Biochemist: The target is an ABC transporter domain-containing protein from a bony vertebrate, possibly just one domain of it, and the binder is an antibody Fv.

Target sequence: MGELTPVNGIRHAHRNLKIGYFSQHHVDQLDLNVCSIELLLNKFPGRNEEEYRHQLGGYGITGELATRPVASLSGGQKSRVAFAQMTMPW

Starting Fv: VH: QVQLQQPGTDLVKPGASVKLSCKASGYTFNQILIHWVKQRPGQGLEWIGNILSTNGFVNQNEKFKNKATLTVDKSSSTAYMHLSSLTSEDSAVYYCAIHRSYTYYWGQGTTLTVSS VL: DIVMTQSQKFMSTSVGDRVSVTCKASQNILSLLAWYQQKPGQSPKALIYSASNRASGVPDRFTGSGSGTDFTLTISDVQSEDLTEYFCEQDFDDPITFGGGTKLEIK

A model of the two together, with the target as the first chain:
Amino acid sequence: MGELTPVNGIRHAHRNLKIGYFSQHHVDQLDLNVCSIELLLNKFPGRNEEEYRHQLGGYGITGELATRPVASLSGGQKSRVAFAQMTMPW
Amino acid sequence: QVQLQQPGTDLVKPGASVKLSCKASGYTFNQILIHWVKQRPGQGLEWIGNILSTNGFVNQNEKFKNKATLTVDKSSSTAYMHLSSLTSEDSAVYYCAIHRSYTYYWGQGTTLTVSS
Amino acid sequence: DIVMTQSQKFMSTSVGDRVSVTCKASQNILSLLAWYQQKPGQSPKALIYSASNRASGVPDRFTGSGSGTDFTLTISDVQSEDLTEYFCEQDFDDPITFGGGTKLEIK
Repeated sequence: MGELTPVNGIRHAHRNLKIGYFSQHHVDQLDLNVCSIELLLNKFPGRNEEEYRHQLGGYGITGELATRPVASLSGGQKSRVAFAQMTMPW
Repeated sequence: QVQLQQPGTDLVKPGASVKLSCKASGYTFNQILIHWVKQRPGQGLEWIGNILSTNGFVNQNEKFKNKATLTVDKSSSTAYMHLSSLTSEDSAVYYCAIHRSYTYYWGQGTTLTVSS
Repeated sequence: DIVMTQSQKFMSTSVGDRVSVTCKASQNILSLLAWYQQKPGQSPKALIYSASNRASGVPDRFTGSGSGTDFTLTISDVQSEDLTEYFCEQDFDDPITFGGGTKLEIK
């Protein structure tokens, strides 16, 4: 689904496309050297940190998880970061 | 190709300590999470934790915080797991694994026997 | 901790059959589930990642389905080499947890 709607979870992406397929593609594109907040800032500049944390929090990336290097996240946590990036309103 | 080399067996006495190794080859040993997993017959698989090859950052299952210590040596591309105060409950196959290309690649495992 | 339950420890089947192995998560894990095959004395081999995608080199007879909490590995046209153990794994959240395993046996 190409619908731009920031919702908790990834319900809209699942309705039209297989989430596993999309998460693998987007995970491969993540910059491992930065944290999740920096990922969103670099791709969608011009918002305050609270907005990036809100987006990440909708996918369970909260607290210190949002600030540690993406390289240190498990495969599933990386996938959730990719979902947050893919569904970021802009 | 990605390979994780582990010693095949180790035999130790109760109360001793052991340091298990996992040497990576076939890719760059940088920014890689190395996972450790315990498998006992009939008990299934248990995740022990992981360590980031770059700076040694550790995520660890609370169950194993007083049993296992994870370290990494970048110069030899080797991850280590130190198990302390060994008992018969520590007898198991210990795997290392890394996540690449959407799945985990597993070492062949080290069979640790703690003889009472 | 997220509990992964494979309710059938053993399943009997015959070469050529279709069999389905199930895995239930104690909470929504999206599609962040993998299936592994493990033969005696060997390390696990990945079959399915992200619930439904076959790993490289895995035959088409292995398919994965499901999302949320209920997941299924289906083996069509079972071969003799498939008569071994299968388990699921979630990495949605730490600690990473595994199902207890399902052994496929000859009927």

Numbering is sequential along each chain, and we call antibody residues heavy or light, so any others are the target's. Where is the site?

Structural biologist: It centers on the stretch from R68 to R80, partly loop and partly helix, along with Q24, V27, D28 and N33. Nothing here is measured: the structures and outcomes are all computer predictions. Each round is compared with the baseline, the best design so far.

Biochemist: The first round makes heavy Y104L, light S31N and light L32H. What do the original residues touch?

Structural biologist: Light L32 lies against G76 and R80, heavy Y104 grazes G75, and light S31 grazes I19. The result is a predicted gain, and all three replacements enter the baseline. Light H32 keeps only G76, and the other two lose touch. The pose shifts, bringing heavy L52 onto P69 and letting light D91 hydrogen-bond through its backbone to S74 and G75, though hydrogen bonds elsewhere disappear. The new seating may be the benefit, but no single replacement can be credited.

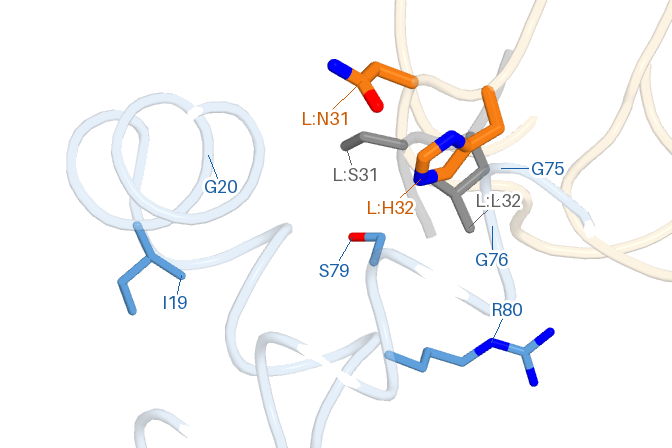
Light L32H and S31N near the target's I19, G76 and R80, with old side chains gray, new ones orange and target residues blue. These views use one predicted model apiece and draw its polar contacts as dashes; only those that persist from model to model count as bonds in the text.

Biochemist: What about light L30T, D91L and D93W?

Structural biologist: Light L30 contacts A13, light D91 bonds to the S74–G76 stretch, and light D93 has a hydrogen bond to Q77 and a salt bridge with R80. Computed binding goes down sharply, and the antibody cannot be placed reliably. Swapping two CDR-L3 acids for bulky hydrophobic residues probably suits this polar patch poorly.

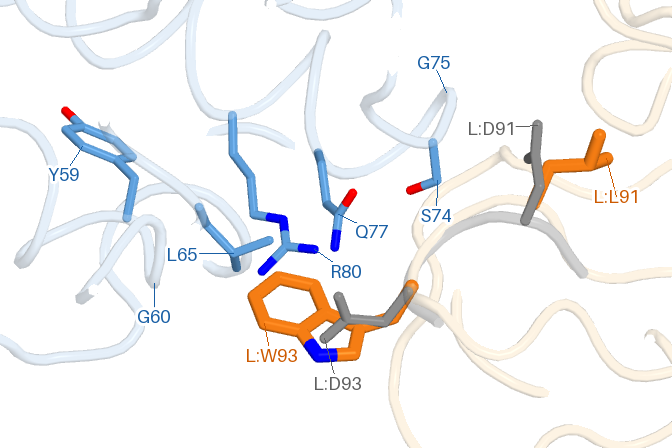
Light D93W and D91L, overlaid on the baseline's pose, near S74, Q77 and R80.

Biochemist: Next come heavy F57W, heavy Y102N and light D94G.

Structural biologist: Heavy F57 rests against R68, P69 and S72. Heavy Y102 touches Q24 and hydrogen-bonds to D28, while light D94 pairs with R68. The variant scores below the baseline. Tryptophan keeps the same neighbors, but asparagine bonds only to Q24 and glycine gives up the salt bridge. Lost reach and lost charge could both contribute.

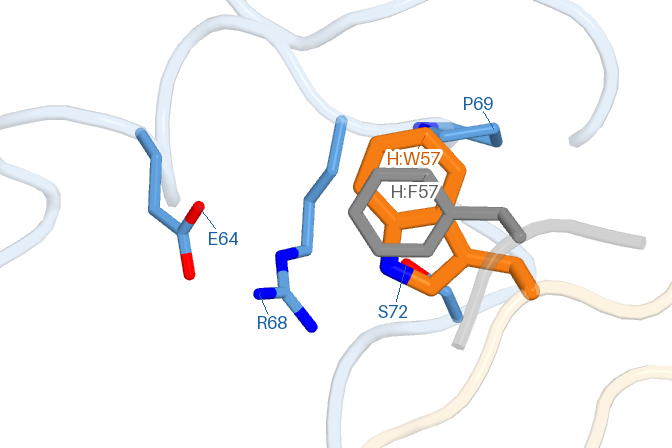
Heavy F57W beside E64, R68, P69 and S72.

Biochemist: And heavy F57W with heavy N59S and light D91T?

Structural biologist: Heavy F57 and light D91 start as just described, and heavy N59 brushes R68 and S72. This is expected to be a weaker binder. Light T91 preserves the backbone bonds and heavy S59 skims R68, but the tryptophan trades S72 for E64, and light D94 loses its salt bridge. Disturbance around R68 is a plausible cause.

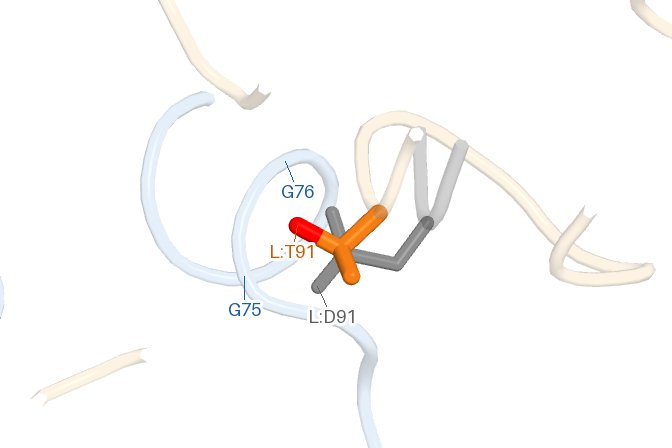
Light D91T beside G75 and G76.

Biochemist: Does light S50G alone matter?

Structural biologist: That serine only grazes Q24. Computed binding stays about level, so the baseline stands. Glycine loses the contact, which apparently contributes little.

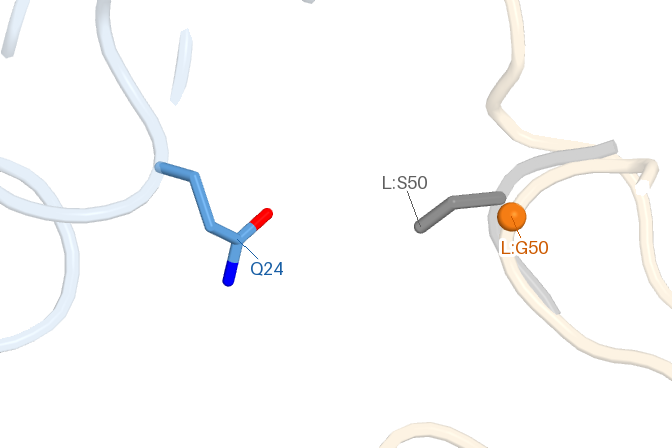
Light S50G near Q24.

Biochemist: What happens with heavy H99D, in CDR-H3?

Structural biologist: The histidine has no persistent contact in this baseline. The replacement is predicted to strengthen binding and is carried forward. Aspartate makes no lasting contact either, and light D91 even loses a backbone pairing with G75. An effect on loop shape or overall charge is conceivable, but the contacts don't explain the gain.

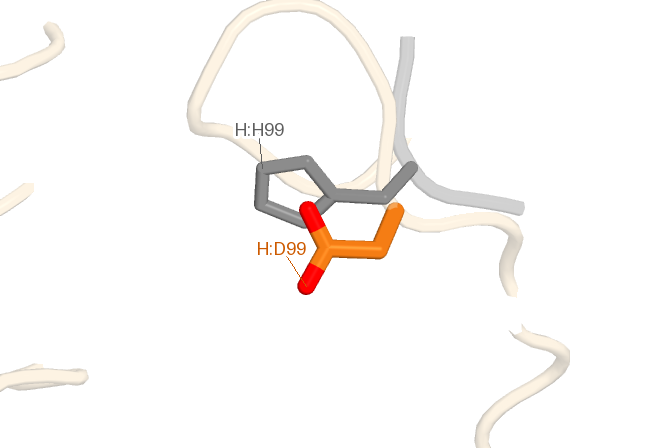
Heavy H99D, with no target residue near enough to draw.

Biochemist: Now heavy I32L, heavy N59H and light S50N.

Structural biologist: Of the old residues, only heavy N59 engages the target, through a hydrogen bond to R68. Together they give a predicted loss. Histidine keeps that bond and leans against R68, light N50 skims Q24, and heavy L32 makes no contact, so the interface shows no obvious cause.

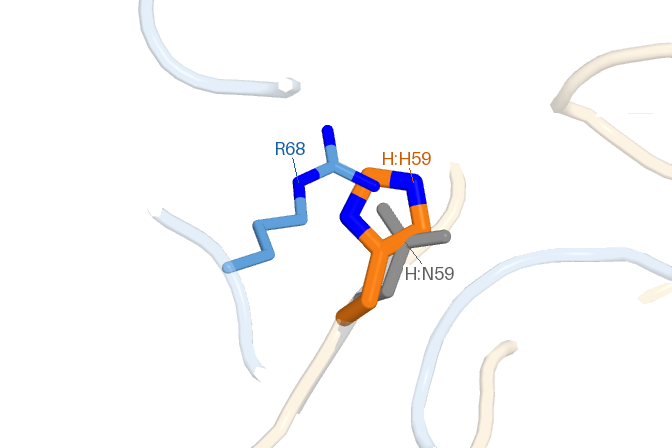
Heavy N59H beside R68.

Biochemist: And heavy N59H by itself?

Structural biologist: Starting from the same hydrogen bond to R68, it scores far below the baseline, with no dependable pose. A bulkier ring that offers no negative charge may be a poor neighbor for arginine. Why the previous combination suffers less is unclear.

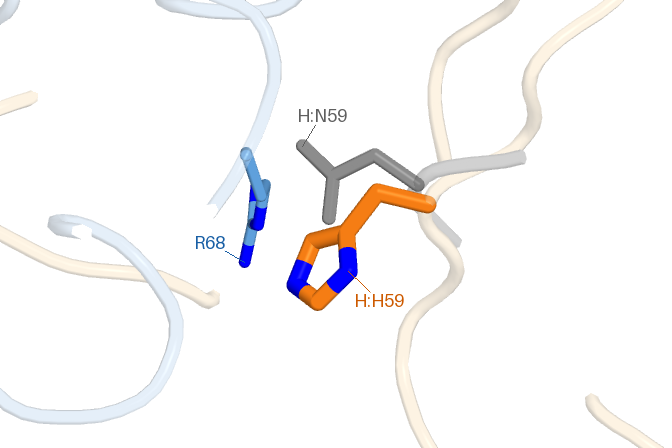
Heavy N59H, as a single replacement, with R68.

Biochemist: Take heavy Y102F, light Y49Q and light D91S.

Structural biologist: Heavy Y102 now lies against Q24 and V27 and hydrogen-bonds to the Q24 backbone. Light Y49 grazes Q24, and light D91 bonds along S74–G76. The predicted loss is large, and the complex is too uncertain to read. Phenylalanine lacks tyrosine's hydrogen-bonding hydroxyl, which may matter, though the light replacements could share the blame.

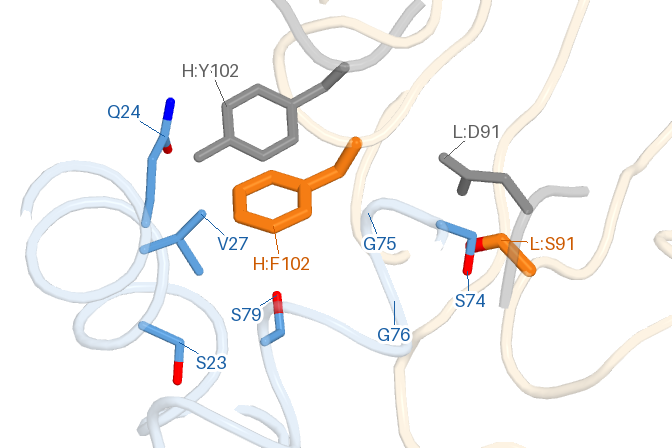
Heavy Y102F and light D91S near Q24, V27 and S74–G76.

Biochemist: How does light S50N fare alone?

Structural biologist: The serine has no regular partner here. The variant scores about the same and is not kept. Asparagine brushes Q24 and light L30 picks up I10, but these peripheral contacts seem to count for little.

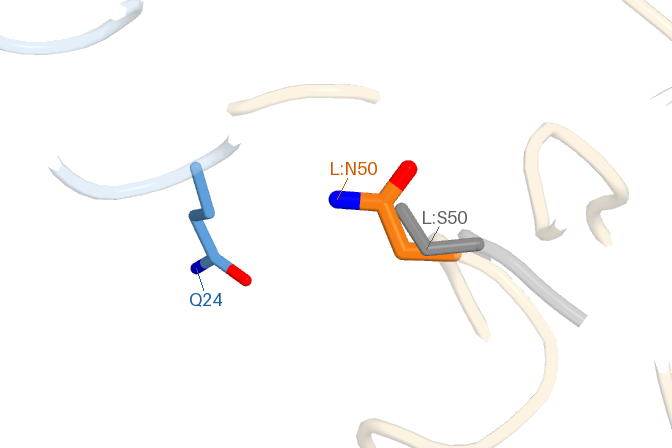
Light S50N near Q24.

Biochemist: Then heavy L33I, heavy N55T and light F92Y?

Structural biologist: Heavy L33 touches S72, heavy N55 skims P69, and light F92 lies against R80 while bonding to it through its backbone. Computed binding goes down. Yet isoleucine adds A71, tyrosine keeps R80 and adds backbone bonds to S74 and Q77, and threonine loses only a faint contact. The contacts don't account for the drop: a busier interface need not score higher.

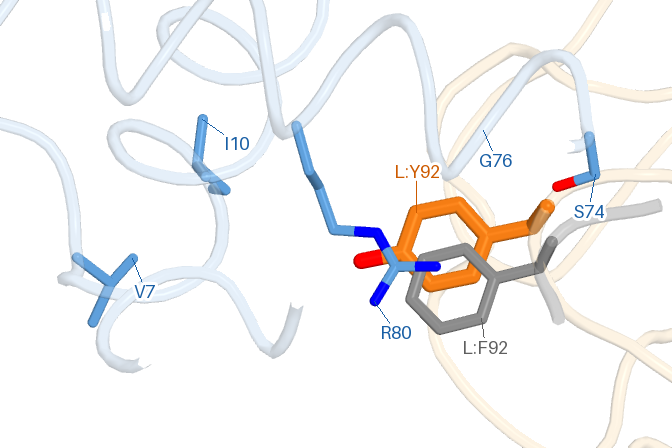
Light F92Y near I10, S74, G76 and R80.

Biochemist: What of heavy L52P, heavy F57L and light D94P?

Structural biologist: Heavy L52 covers P69 and A71, heavy F57 covers R68, P69 and S72, and light D94 pairs with R68. The variant is expected to be a much weaker binder. Heavy P52 just reaches S72, heavy L57 keeps only R68, and light P94 sits against S74 with no salt bridge. Heavy Q31 and light D93 also lose hydrogen bonds. Uncovering P69 probably costs hydrophobic contact, and the prolines may distort their loops.

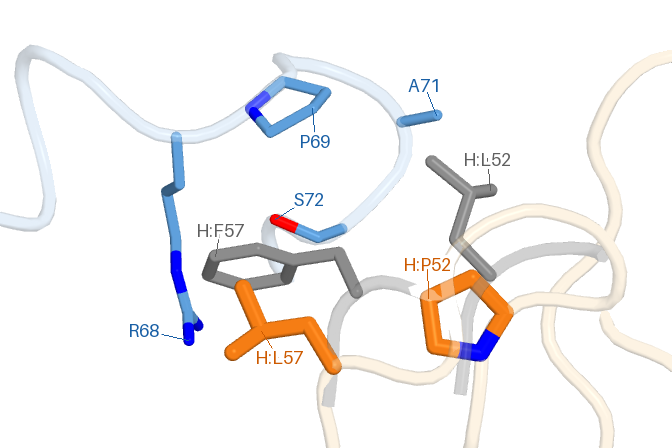
Heavy F57L and L52P near R68, P69, A71 and S72.

Biochemist: Another round combines heavy L52D, heavy Y102F and light Y49R.

Structural biologist: Heavy L52 sits against P69 and A71, heavy Y102 against Q24 and V27, and light Y49 at the edge of Q24. These replacements are predicted to weaken binding greatly, leaving no trustworthy pose. A carboxylate should suit nonpolar proline and alanine poorly, and the tyrosine hydroxyl is again missing, but the effects cannot be separated.

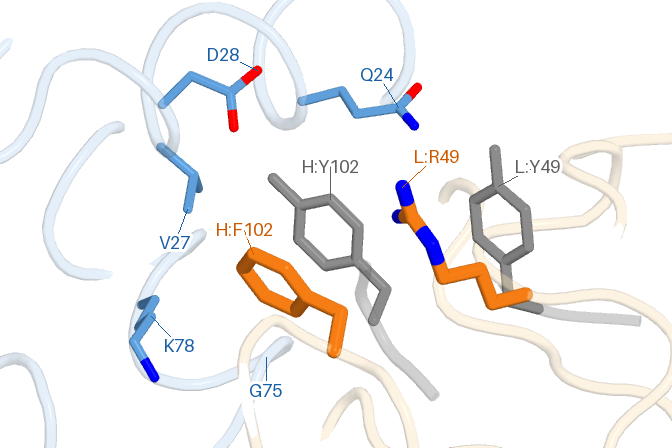
Heavy Y102F and light Y49R near Q24, V27, D28 and K78.

Biochemist: What does light D93L do on its own?

Structural biologist: The aspartate hydrogen-bonds to Q77 and forms a salt bridge with R80. Without it, computed binding goes down steeply and the model settles on no convincing arrangement. Leucine is similar in size but can make neither interaction, which suggests that this carboxylate is an anchor.

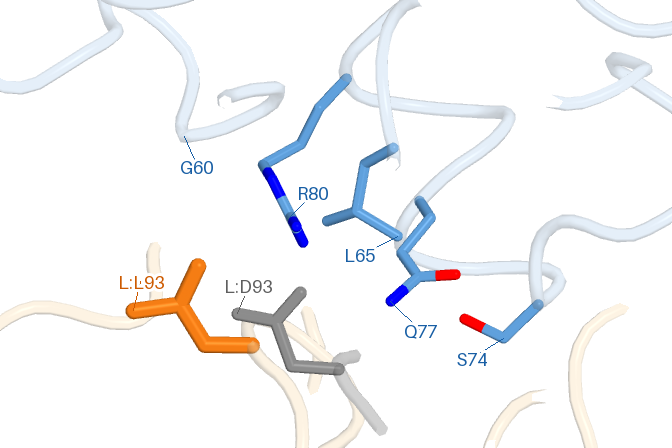
Light D93L near S74, Q77 and R80.

Biochemist: Consider heavy N59R, heavy Y102N and light F92S.

Structural biologist: The old residues engage R68, the Q24–V27 patch and R80, respectively. This set scores far below the baseline. The pose shifts: heavy R59 moves to S72, L73 and S74, heavy N102 keeps only a bond to Q24, and light S92 leaves R80 for S74. Repulsion from R68 and the removal of two aromatic surfaces are likely contributors.

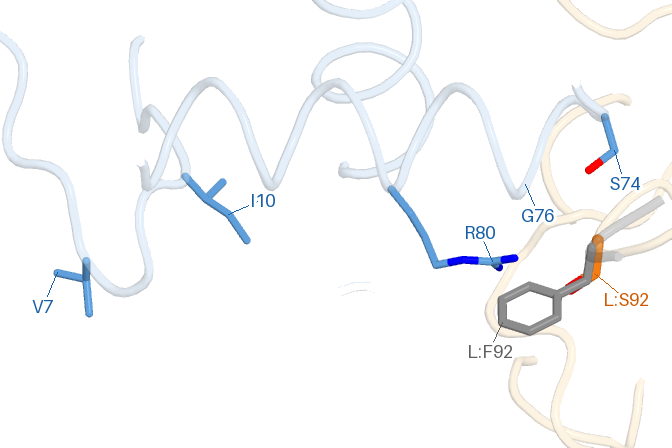
Light F92S near I10, S74, G76 and R80.

Biochemist: And heavy T28N, heavy N59D and light D94T?

Structural biologist: Heavy T28 makes no lasting contact, heavy N59 hydrogen-bonds to R68, and light D94 supplies the salt bridge to R68. This variant is expected to be a stronger binder and becomes the baseline. Heavy D59 takes over the salt bridge and lies against R68, while light T94 grazes S74 and Q77 and heavy N28 stays clear. The acid may be better placed on the heavy chain, though this round doesn't isolate that.

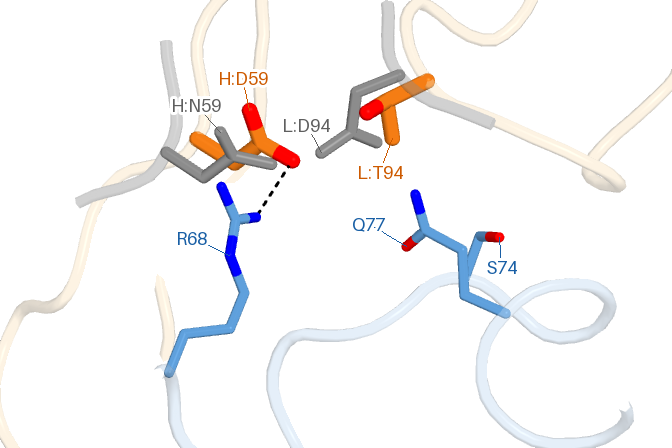
Light D94T and heavy N59D around R68, S74 and Q77.

Biochemist: What about light H32N?

Structural biologist: The histidine rests against G76. Replacing it brings a predicted loss, although asparagine touches the same residue. Glycine leaves the target's backbone exposed, and a ring may cover it better than a small amide does.

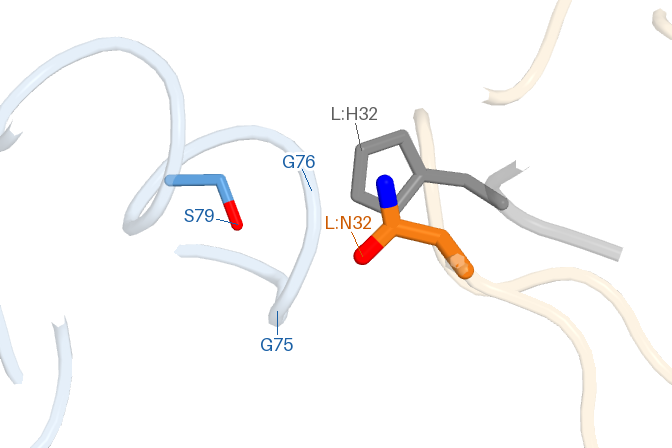
Light H32N near G75, G76 and S79.

Biochemist: And heavy T54R, F57Q and R100L?

Structural biologist: Only heavy F57 is in steady contact, with R68, P69 and S72. Computed binding is essentially unchanged, and the baseline stays. Heavy R54 hydrogen-bonds to N33, heavy Q57 keeps only R68, and heavy L100 makes no contact. Light H32 and T94 also gain hydrogen bonds, so new polar contacts may offset the missing ring.

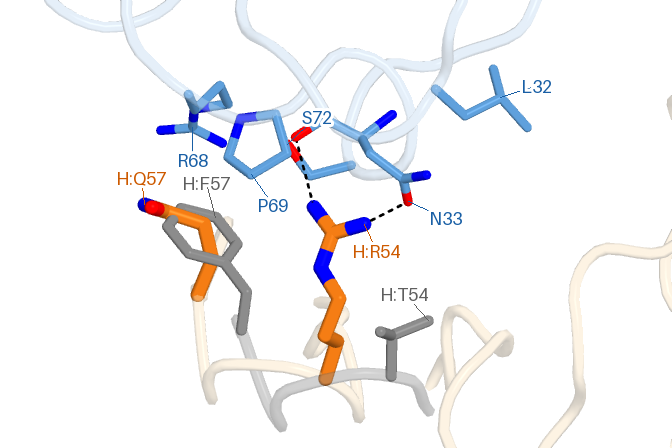
Heavy F57Q and T54R near N33, R68, P69 and S72.

Biochemist: Which design comes out best overall?

Structural biologist: The one carrying heavy T28N, N59D, H99D and Y104L with light S31N, L32H and D94T. It scores far above the start, and its predicted interface is moderately confident.

Final Fv: VH: QVQLQQPGTDLVKPGASVKLSCKASGYNFNQILIHWVKQRPGQGLEWIGNILSTNGFVDQNEKFKNKATLTVDKSSSTAYMHLSSLTSEDSAVYYCAIDRSYTLYWGQGTTLTVSS VL: DIVMTQSQKFMSTSVGDRVSVTCKASQNILNHLAWYQQKPGQSPKALIYSASNRASGVPDRFTGSGSGTDFTLTISDVQSEDLTEYFCEQDFDTPITFGGGTKLEIK

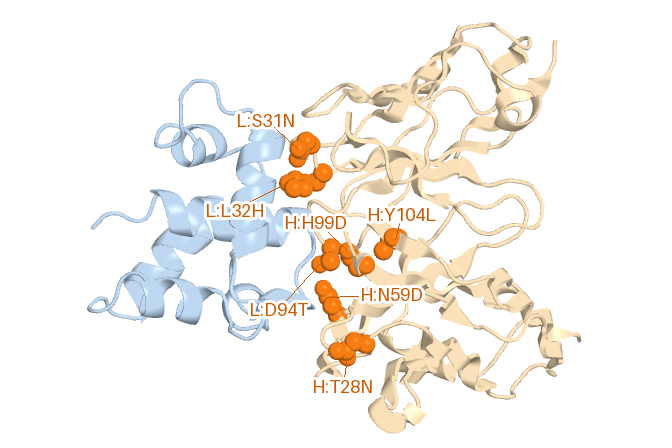
The final complex, with the target pale blue, the binder pale orange and side chains that differ from the start as orange spheres.

Biochemist: So what does this target want from a binder?

Structural biologist: The predictions favor acids facing its arginines: light D93 for R80 and Q77, and heavy D59 for R68. They favor hydrophobic cover over P69, A71 and S72 from heavy L33, L52 and F57, although the last may be dispensable when other contacts compensate. Light D91 and F92 hold the S74–R80 stretch largely through backbone bonds, with the phenylalanine against R80 and light H32 over G76. Heavy Y102 offers a ring and a hydroxyl to Q24 and D28, and heavy Q31 bonds to N33. Aspartate is also preferred to histidine at heavy position 99, without a visible partner, while light position 50 tolerates glycine or asparagine.

The clearest things to avoid, each seen alone, are leucine at light 93, histidine at heavy 59 and asparagine at light 32. On evidence from combinations only, the predictions also disfavor arginine at heavy 59, proline or aspartate at heavy 52, and giving up the tyrosine at heavy 102.